Scientist: The target is a bacterial mercuric resistance operon regulatory protein: MVELTIGRLAAEAGVNVETIRYYQRRGLMSEPNKPINGQRRYAADAVRRVRFIKRAQVLGFTLEEIGSLLELDEAHACAETRGLAARKLEVIESKLADLKAMRKALTSLLHECDSGSTKSACPIIHALAAD

The starting antibody Fv is: VH: EVQLVESGGGLVKPGGSLRLSCAASGYEVSGYATHWVRQAPGKGLEWIGYIRESLGLIHYNEKFKTRFTISVDKAKNSAYLQMNSLRAEDTAVYYCTRFNLFGMDKAYWGQGTLVTVSS VL: DIQMTQSPSSLSASVGDRVTITCRASEDINNKLAWYQQKPGKVPKLLIYDASKLQTGVPSRFSGTGSGTDYTLTISSLQPEDVATYFCQQNFEIPITFGQGTKLEIK

Folding the sequences together gives this model.
Amino acid sequence: MVELTIGRLAAEAGVNVETIRYYQRRGLMSEPNKPINGQRRYAADAVRRVRFIKRAQVLGFTLEEIGSLLELDEAHACAETRGLAARKLEVIESKLADLKAMRKALTSLLHECDSGSTKSACPIIHALAAD
Amino acid sequence: EVQLVESGGGLVKPGGSLRLSCAASGYEVSGYATHWVRQAPGKGLEWIGYIRESLGLIHYNEKFKTRFTISVDKAKNSAYLQMNSLRAEDTAVYYCTRFNLFGMDKAYWGQGTLVTVSS
Amino acid sequence: DIQMTQSPSSLSASVGDRVTITCRASEDINNKLAWYQQKPGKVPKLLIYDASKLQTGVPSRFSGTGSGTDYTLTISSLQPEDVATYFCQQNFEIPITFGQGTKLEIK
């Protein structure tokens, strides 16, 4: 199907309808015109847009940062936007570094659990129980 | 240098139509949000809507949605405001402006074009 | 729609005075607030964006503060060239909305 209702869009993207309406209010998605005797229809590529936004939010990007990333994808060669793009890359690199640090921490805890004595306590449970 | 120049204003009778143009230079109009904002004489600013063609984004203030249409002509590097069923209260200076919805560290305004709706 | 209410609607002050103008949003706008200056016969000029960030080329006597629903523009020492109407704008939600303006005059 080429066009979707908002309910089908939400289902395909794994979000609720209120999430899509919020994205529209924040300017991340258009609101199609409502036909006189029908429901608004969304193009199939709207599913990809919603999934992109949702995935970026899970990774810790704010909607402001997501909007800025979309603007970068649509910018054409202009010397003025180079500084903006560099700052956005800096934010992305910072988040990648944080995720890599979290991965290392979890890997270390798992390794301690695998190499340590199971008779005393699980290092993961110890880490979670600590104040 | 980024510039926006509005044109197409003038005198029109109630019920009439008018198309305003916003010629952009120094950037590609399709890659940025172009907003239309109006200011009635001695009054504040009123947002009409915007278009960002490259992202497939278009939004209107509901007040104008049935009478006004915003579009872009990429070949002419211009945005347009089509106004139909004009009323006396639509008399205003109309501005096109480029500002980002997700960051306003640079906002560019045209000089405005006057639209007068009277009998 | 998010309504923006400015106060006062007009203001007279002397050169050197500290001037404050307030803007109240009907809902939390997460610091997505801009302040504009419009001198008579001129187009609006951006002064402050994101509630507190000074636009390039704007004199440092202008500052913005606030959060949530309540925002303030301050001119620390009023100058003769500051005669203008000042507008706030929210860009948190569509439709984008403006305050009705504050007309500032010199006594």

Where do they meet?

Colleague: The heavy chain's CDR2 lies along the target loop around Ser30 and reaches Arg49, Leu70 and Glu71. Its CDR3 meets the helix carrying Glu64 and Glu71, while the light chain touches Arg25, Arg26 and Glu64. Antibody residues carry H: or L:, numbered sequentially along each chain; target residues have no prefix. All structures and outcomes here are computed, not measured.

Scientist: What does H:Glu28Gln + H:Leu55Pro do?

Colleague: It is predicted to be harmless, and the parent stays. H:Glu28 only grazes His76, so little is lost there. Proline keeps the backbone hydrogen bond to Arg49 and the packing on Leu70, giving up Glu74.

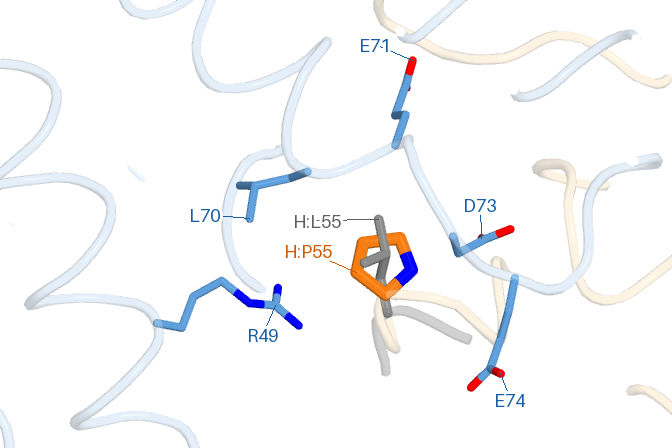
H:Leu55Pro near Arg49, Leu70 and Glu74, with the old side chain gray, the new one orange and target residues blue. Only one of the repeated predictions is pictured each time, with dashes for its possible hydrogen bonds; the text follows the consensus of the predictions, so the two can differ.

Scientist: And L:Phe92Val?

Colleague: It is predicted to bind far worse. Phenylalanine packs against Arg26 and hydrogen-bonds to it through the backbone; with valine, no reliable pose emerges. A short, branched side chain probably cannot cover the arginine as the ring does.

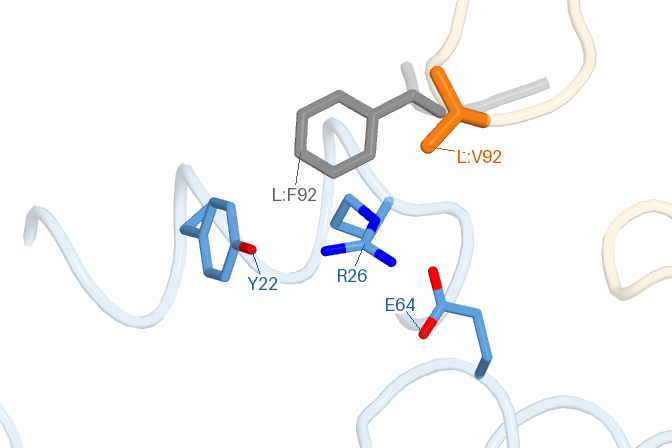
L:Phe92Val beside Tyr22, Arg26 and Glu64.

Scientist: How about H:Ile58Leu + L:Glu93Leu?

Colleague: The calculation favors this variant, which becomes the parent. H:Leu58 keeps the backbone bond to Ser30. Where L:Glu93 only brushes Arg25 and Arg26, leucine packs on both, plausibly against their hydrocarbon stems. Neither substitution can be credited alone.

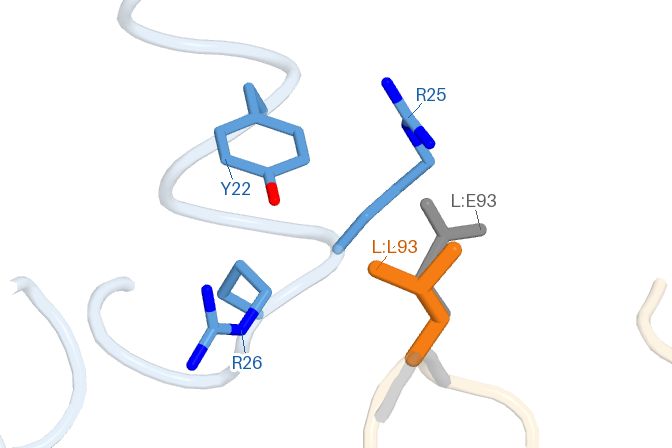
L:Glu93Leu beside Tyr22, Arg25 and Arg26.

Scientist: What about H:Tyr50Phe + H:Leu58Val + H:Leu101Glu?

Colleague: That is strongly disfavored by the calculation. H:Phe50 still skims Gly27, and H:Val58 still bonds to Ser30. H:Glu101 loses leucine's faint contact with Arg26 and Gly27, and H:Tyr32 leaves His76, though H:Leu57 and L:Ile94 gain packing. These small shifts don't explain so large a drop.

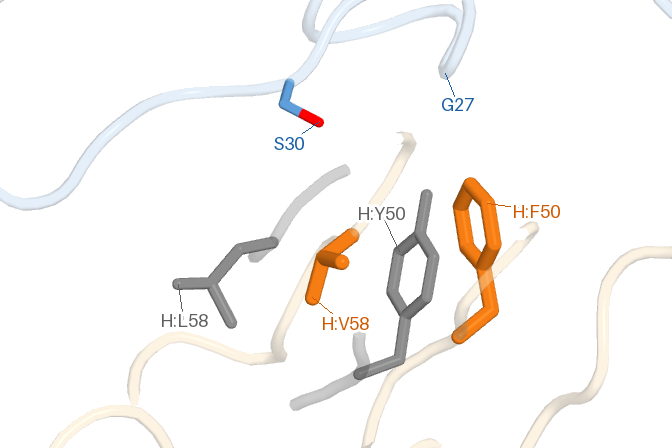
H:Leu58Val and H:Tyr50Phe with Gly27 and Ser30.

Scientist: And H:Arg52His + H:Leu101Ile?

Colleague: The prediction is essentially unchanged, so the parent stays. Histidine gives up arginine's packing and salt bridge with Glu71, suggesting that this ion pair is dispensable. H:Ile101 touches Arg26 and Gly27 as lightly as leucine does.

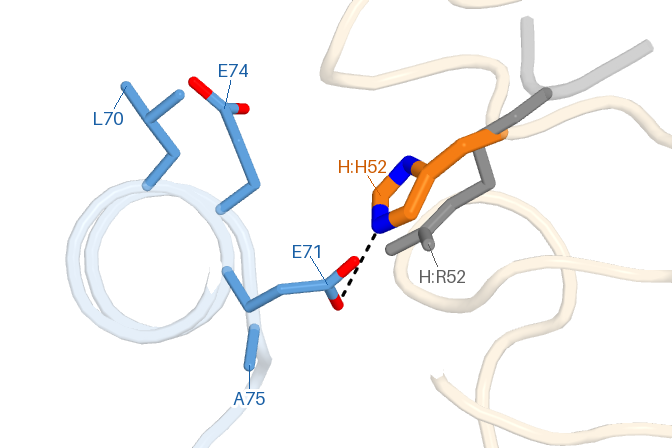
H:Arg52His near Leu70, Glu71 and Glu74.

Scientist: What happens with H:Tyr50Asp + H:Leu55Ser + L:Ile94Asp?

Colleague: Predicted binding is far worse, and the complex has no dependable pose. In the parent, H:Tyr50 grazes Gly27, H:Leu55 packs on Leu70 and Glu71, and L:Ile94 pairs backbone to backbone with Arg25. Small polar groups may strip away nonpolar surface or be costly to bury, but the blame can't be apportioned.

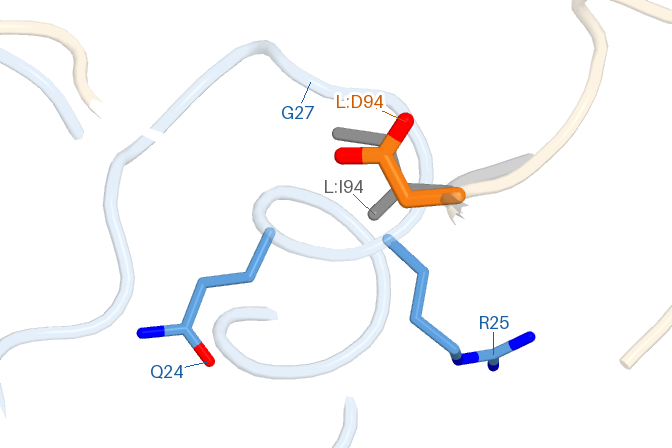
L:Ile94Asp near Gln24, Arg25 and Gly27, with the variant laid onto the parent's pose.

Scientist: How does H:Phe102Tyr + L:Leu93Glu fare?

Colleague: It is predicted to be harmless, without displacing the parent. Tyrosine keeps the ring against Leu28, Glu64 and Gly67, drops Gly27, and adds hydrogen bonds to Glu71 and the Arg26 backbone. L:Glu93 trades packing on Arg26 for a salt bridge with Arg25. Both may be tolerable, or their effects may cancel.

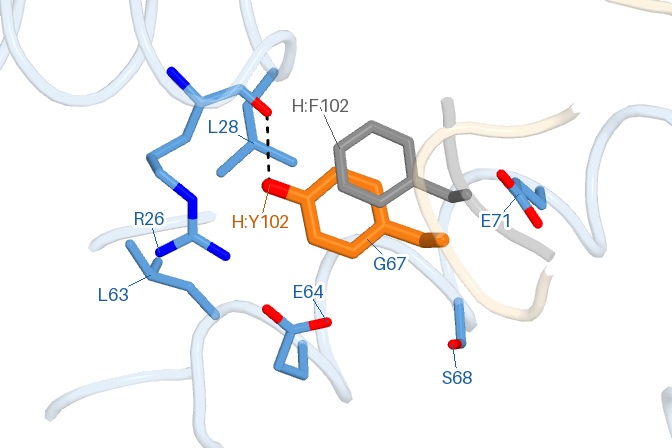
H:Phe102Tyr among Arg26, Leu28, Glu64, Gly67 and Glu71.

Scientist: And H:Arg52His + H:Leu55Phe + L:Leu93Phe?

Colleague: The calculation rates it level with the parent, which stays. The Glu71 salt bridge goes again. H:Phe55 adds packing on Arg49, L:Phe93 reaches Tyr22, and L:Glu27 gains a salt bridge with Arg25. Larger rings fit, but the added contact brings no net gain.

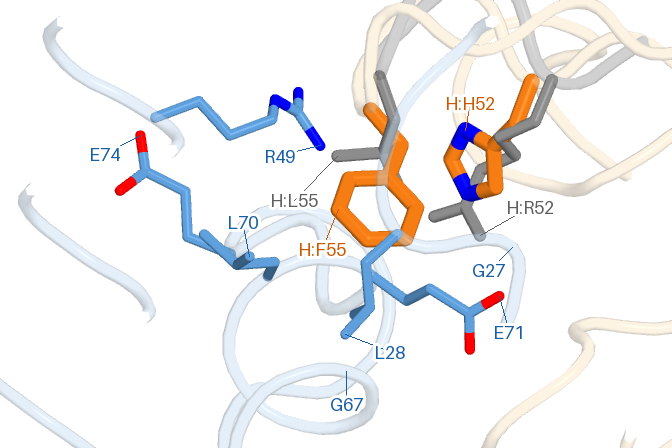
H:Leu55Phe and H:Arg52His near Arg49, Leu70 and Glu71.

Scientist: What does H:Gly103Arg do?

Colleague: It is predicted to be neutral and isn't kept. Glycine hardly meets Ser68, whereas arginine hydrogen-bonds to it, packs on it and Leu72, makes a backbone bond to Glu71 and forms a salt bridge with Glu80. The cost of ordering a long, charged side chain may offset all that.

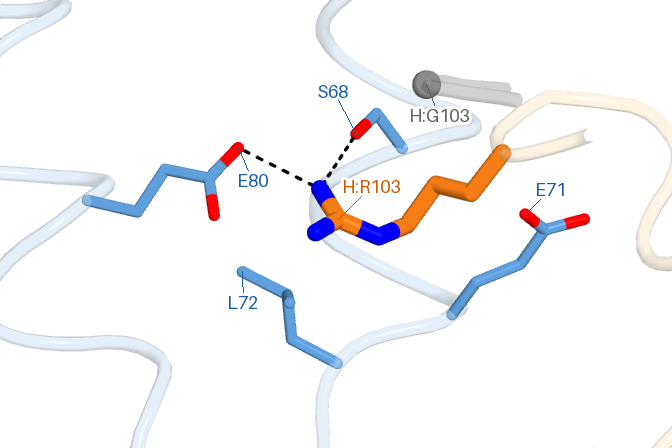
H:Gly103Arg with Ser68, Glu71, Leu72 and Glu80.

Scientist: And H:Phe102Ile?

Colleague: This substitution is predicted to be very harmful. Phenylalanine lies across Gly27, Leu28, Glu64 and Gly67, while isoleucine yields no convincing pose. Since tyrosine is accommodated, the shallow surface left by those glycines seems to need a flat ring, beyond mere hydrophobicity.

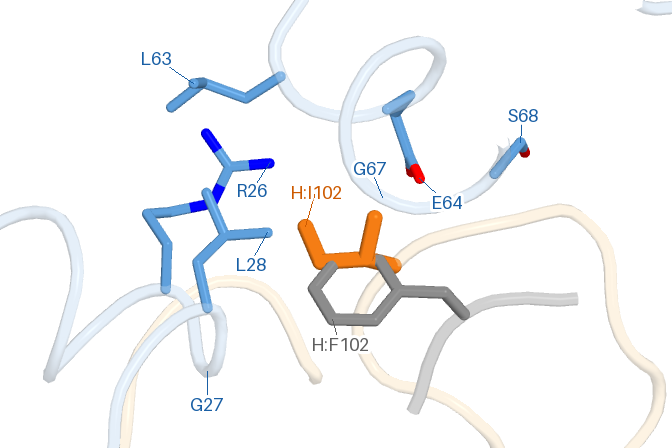
H:Phe102Ile near Gly27, Leu28, Glu64 and Gly67.

Scientist: What about H:Asn100Glu?

Colleague: It is predicted to be helpful and gives a new parent. Glutamate packs on Glu71 as asparagine does, despite bringing like charges together. H:Arg52 loses its salt bridge there, H:Gly103 gains a backbone bond to Glu71, and L:Ile94 packs on Arg25. The loop may settle differently; simple charge matching doesn't explain it.

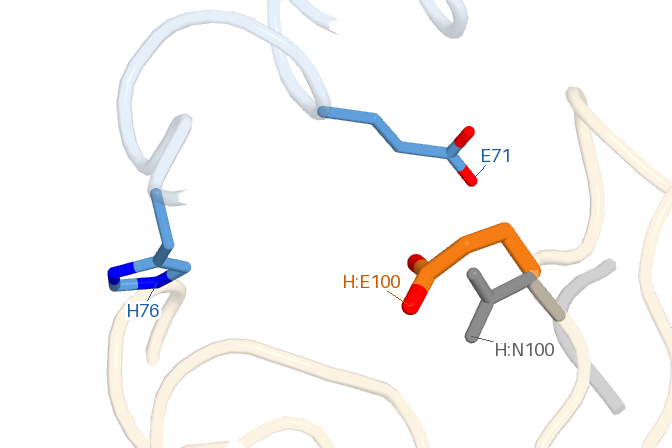
H:Asn100Glu with Glu71 and His76.

Scientist: And H:Glu53Leu + H:Gly56Ser + H:Gly103Arg?

Colleague: This variant is predicted to bind better and becomes the parent. H:Leu53, like the glutamate, makes no lasting target contact, and H:Ser56 keeps the backbone bond to Ser30. H:Arg103 again engages Ser68, Glu71, Leu72 and Glu80. Because arginine alone is neutral in the earlier parent, the gain may come from its companions or depend on H:Glu100.

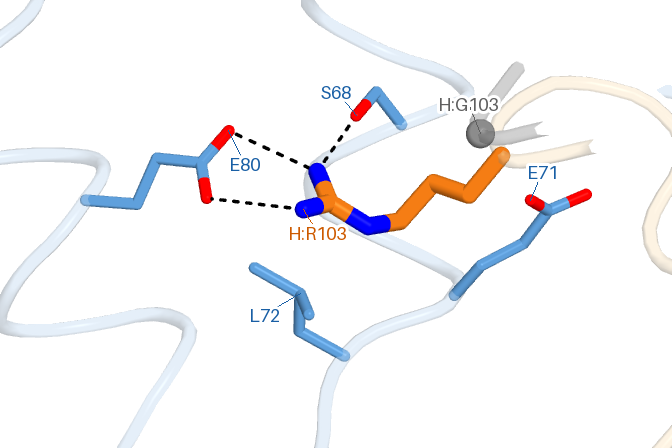
H:Gly103Arg with Ser68, Glu71, Leu72 and Glu80.

Scientist: How about H:Glu100Asn + L:Asn30Asp?

Colleague: The calculation strongly disfavors it. H:Asn100 still packs on Glu71, without the like charge, while H:Leu55 loses that contact and H:Arg52 gains it. L:Asp30 turns a faint touch on Glu64 into a close approach of negative charges. That repulsion and undoing the earlier gain could both contribute.

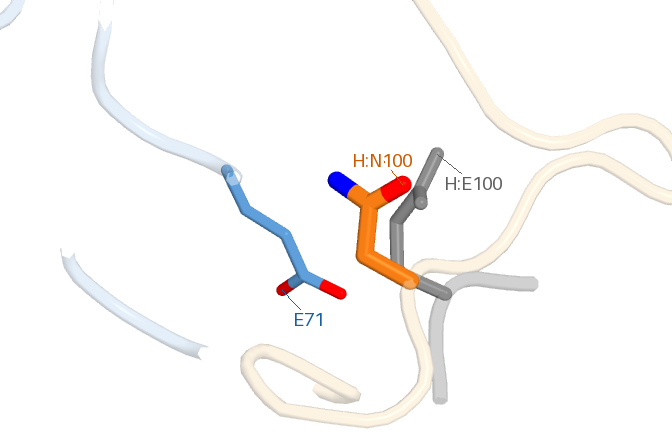
H:Glu100Asn beside Glu71.

Scientist: And H:Ser56Ile + H:Arg103Val + L:Phe92Leu?

Colleague: It is predicted to bind worse, so the parent stays. H:Ile56 keeps the Ser30 bond and adds packing on Asp45. H:Val103 packs on Ser68 and Leu84 but loses the Ser68 hydrogen bond and Glu80 salt bridge. L:Leu92 retains both Arg26 contacts. Losing arginine's polar contacts is one possible cause, though nothing isolates it.

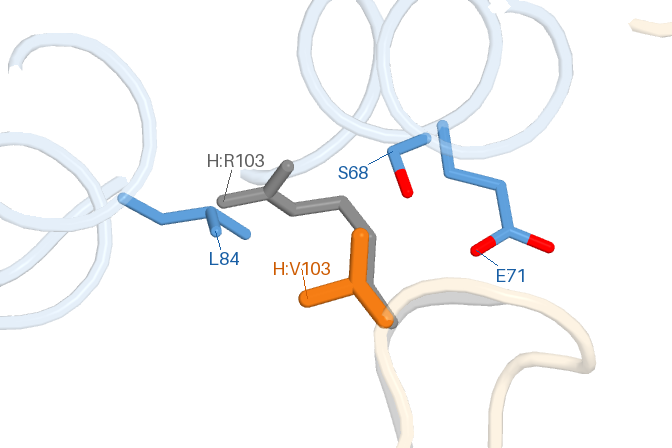
H:Arg103Val near Ser68, Glu71 and Leu84, with the old binder laid onto the new pose.

Scientist: Which design is best overall?

Colleague: The one carrying H:Glu53Leu + H:Gly56Ser + H:Ile58Leu + H:Asn100Glu + H:Gly103Arg + L:Glu93Leu. It is predicted to bind far better than the start, with moderate confidence in its interface: VH: EVQLVESGGGLVKPGGSLRLSCAASGYEVSGYATHWVRQAPGKGLEWIGYIRLSLSLLHYNEKFKTRFTISVDKAKNSAYLQMNSLRAEDTAVYYCTRFELFRMDKAYWGQGTLVTVSS VL: DIQMTQSPSSLSASVGDRVTITCRASEDINNKLAWYQQKPGKVPKLLIYDASKLQTGVPSRFSGTGSGTDYTLTISSLQPEDVATYFCQQNFLIPITFGQGTKLEIK

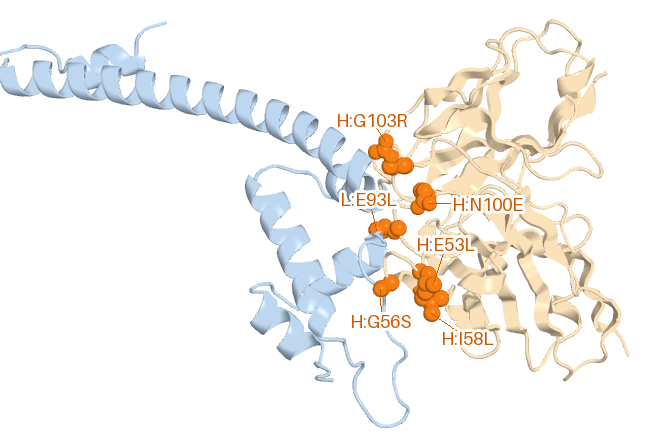
The final complex, with the target pale blue, the binder pale orange and side chains that differ from the start as orange spheres.

Scientist: So what does this target want?

Colleague: The predictions favor an aromatic ring at H:102 over Leu28, Glu64 and Gly67, and phenylalanine at L:92 against Arg26. They favor glutamate at H:100 despite nearby Glu71, and the best design pairs it with arginine at H:103, reaching Ser68 and Glu80. Backbone bonds from H:55, H:56, H:58 and L:94 hold Arg49, Ser30 and Arg25. Nonpolar side chains suit H:55 and L:93, with some latitude, and the H:52 salt bridge appears optional.

They argue against valine at L:92 and isoleucine at H:102. Less certainly, because these appear only in combinations, they discourage acids at H:50, H:101, L:30 and L:94. Extra contacts alone don't ensure better predicted binding.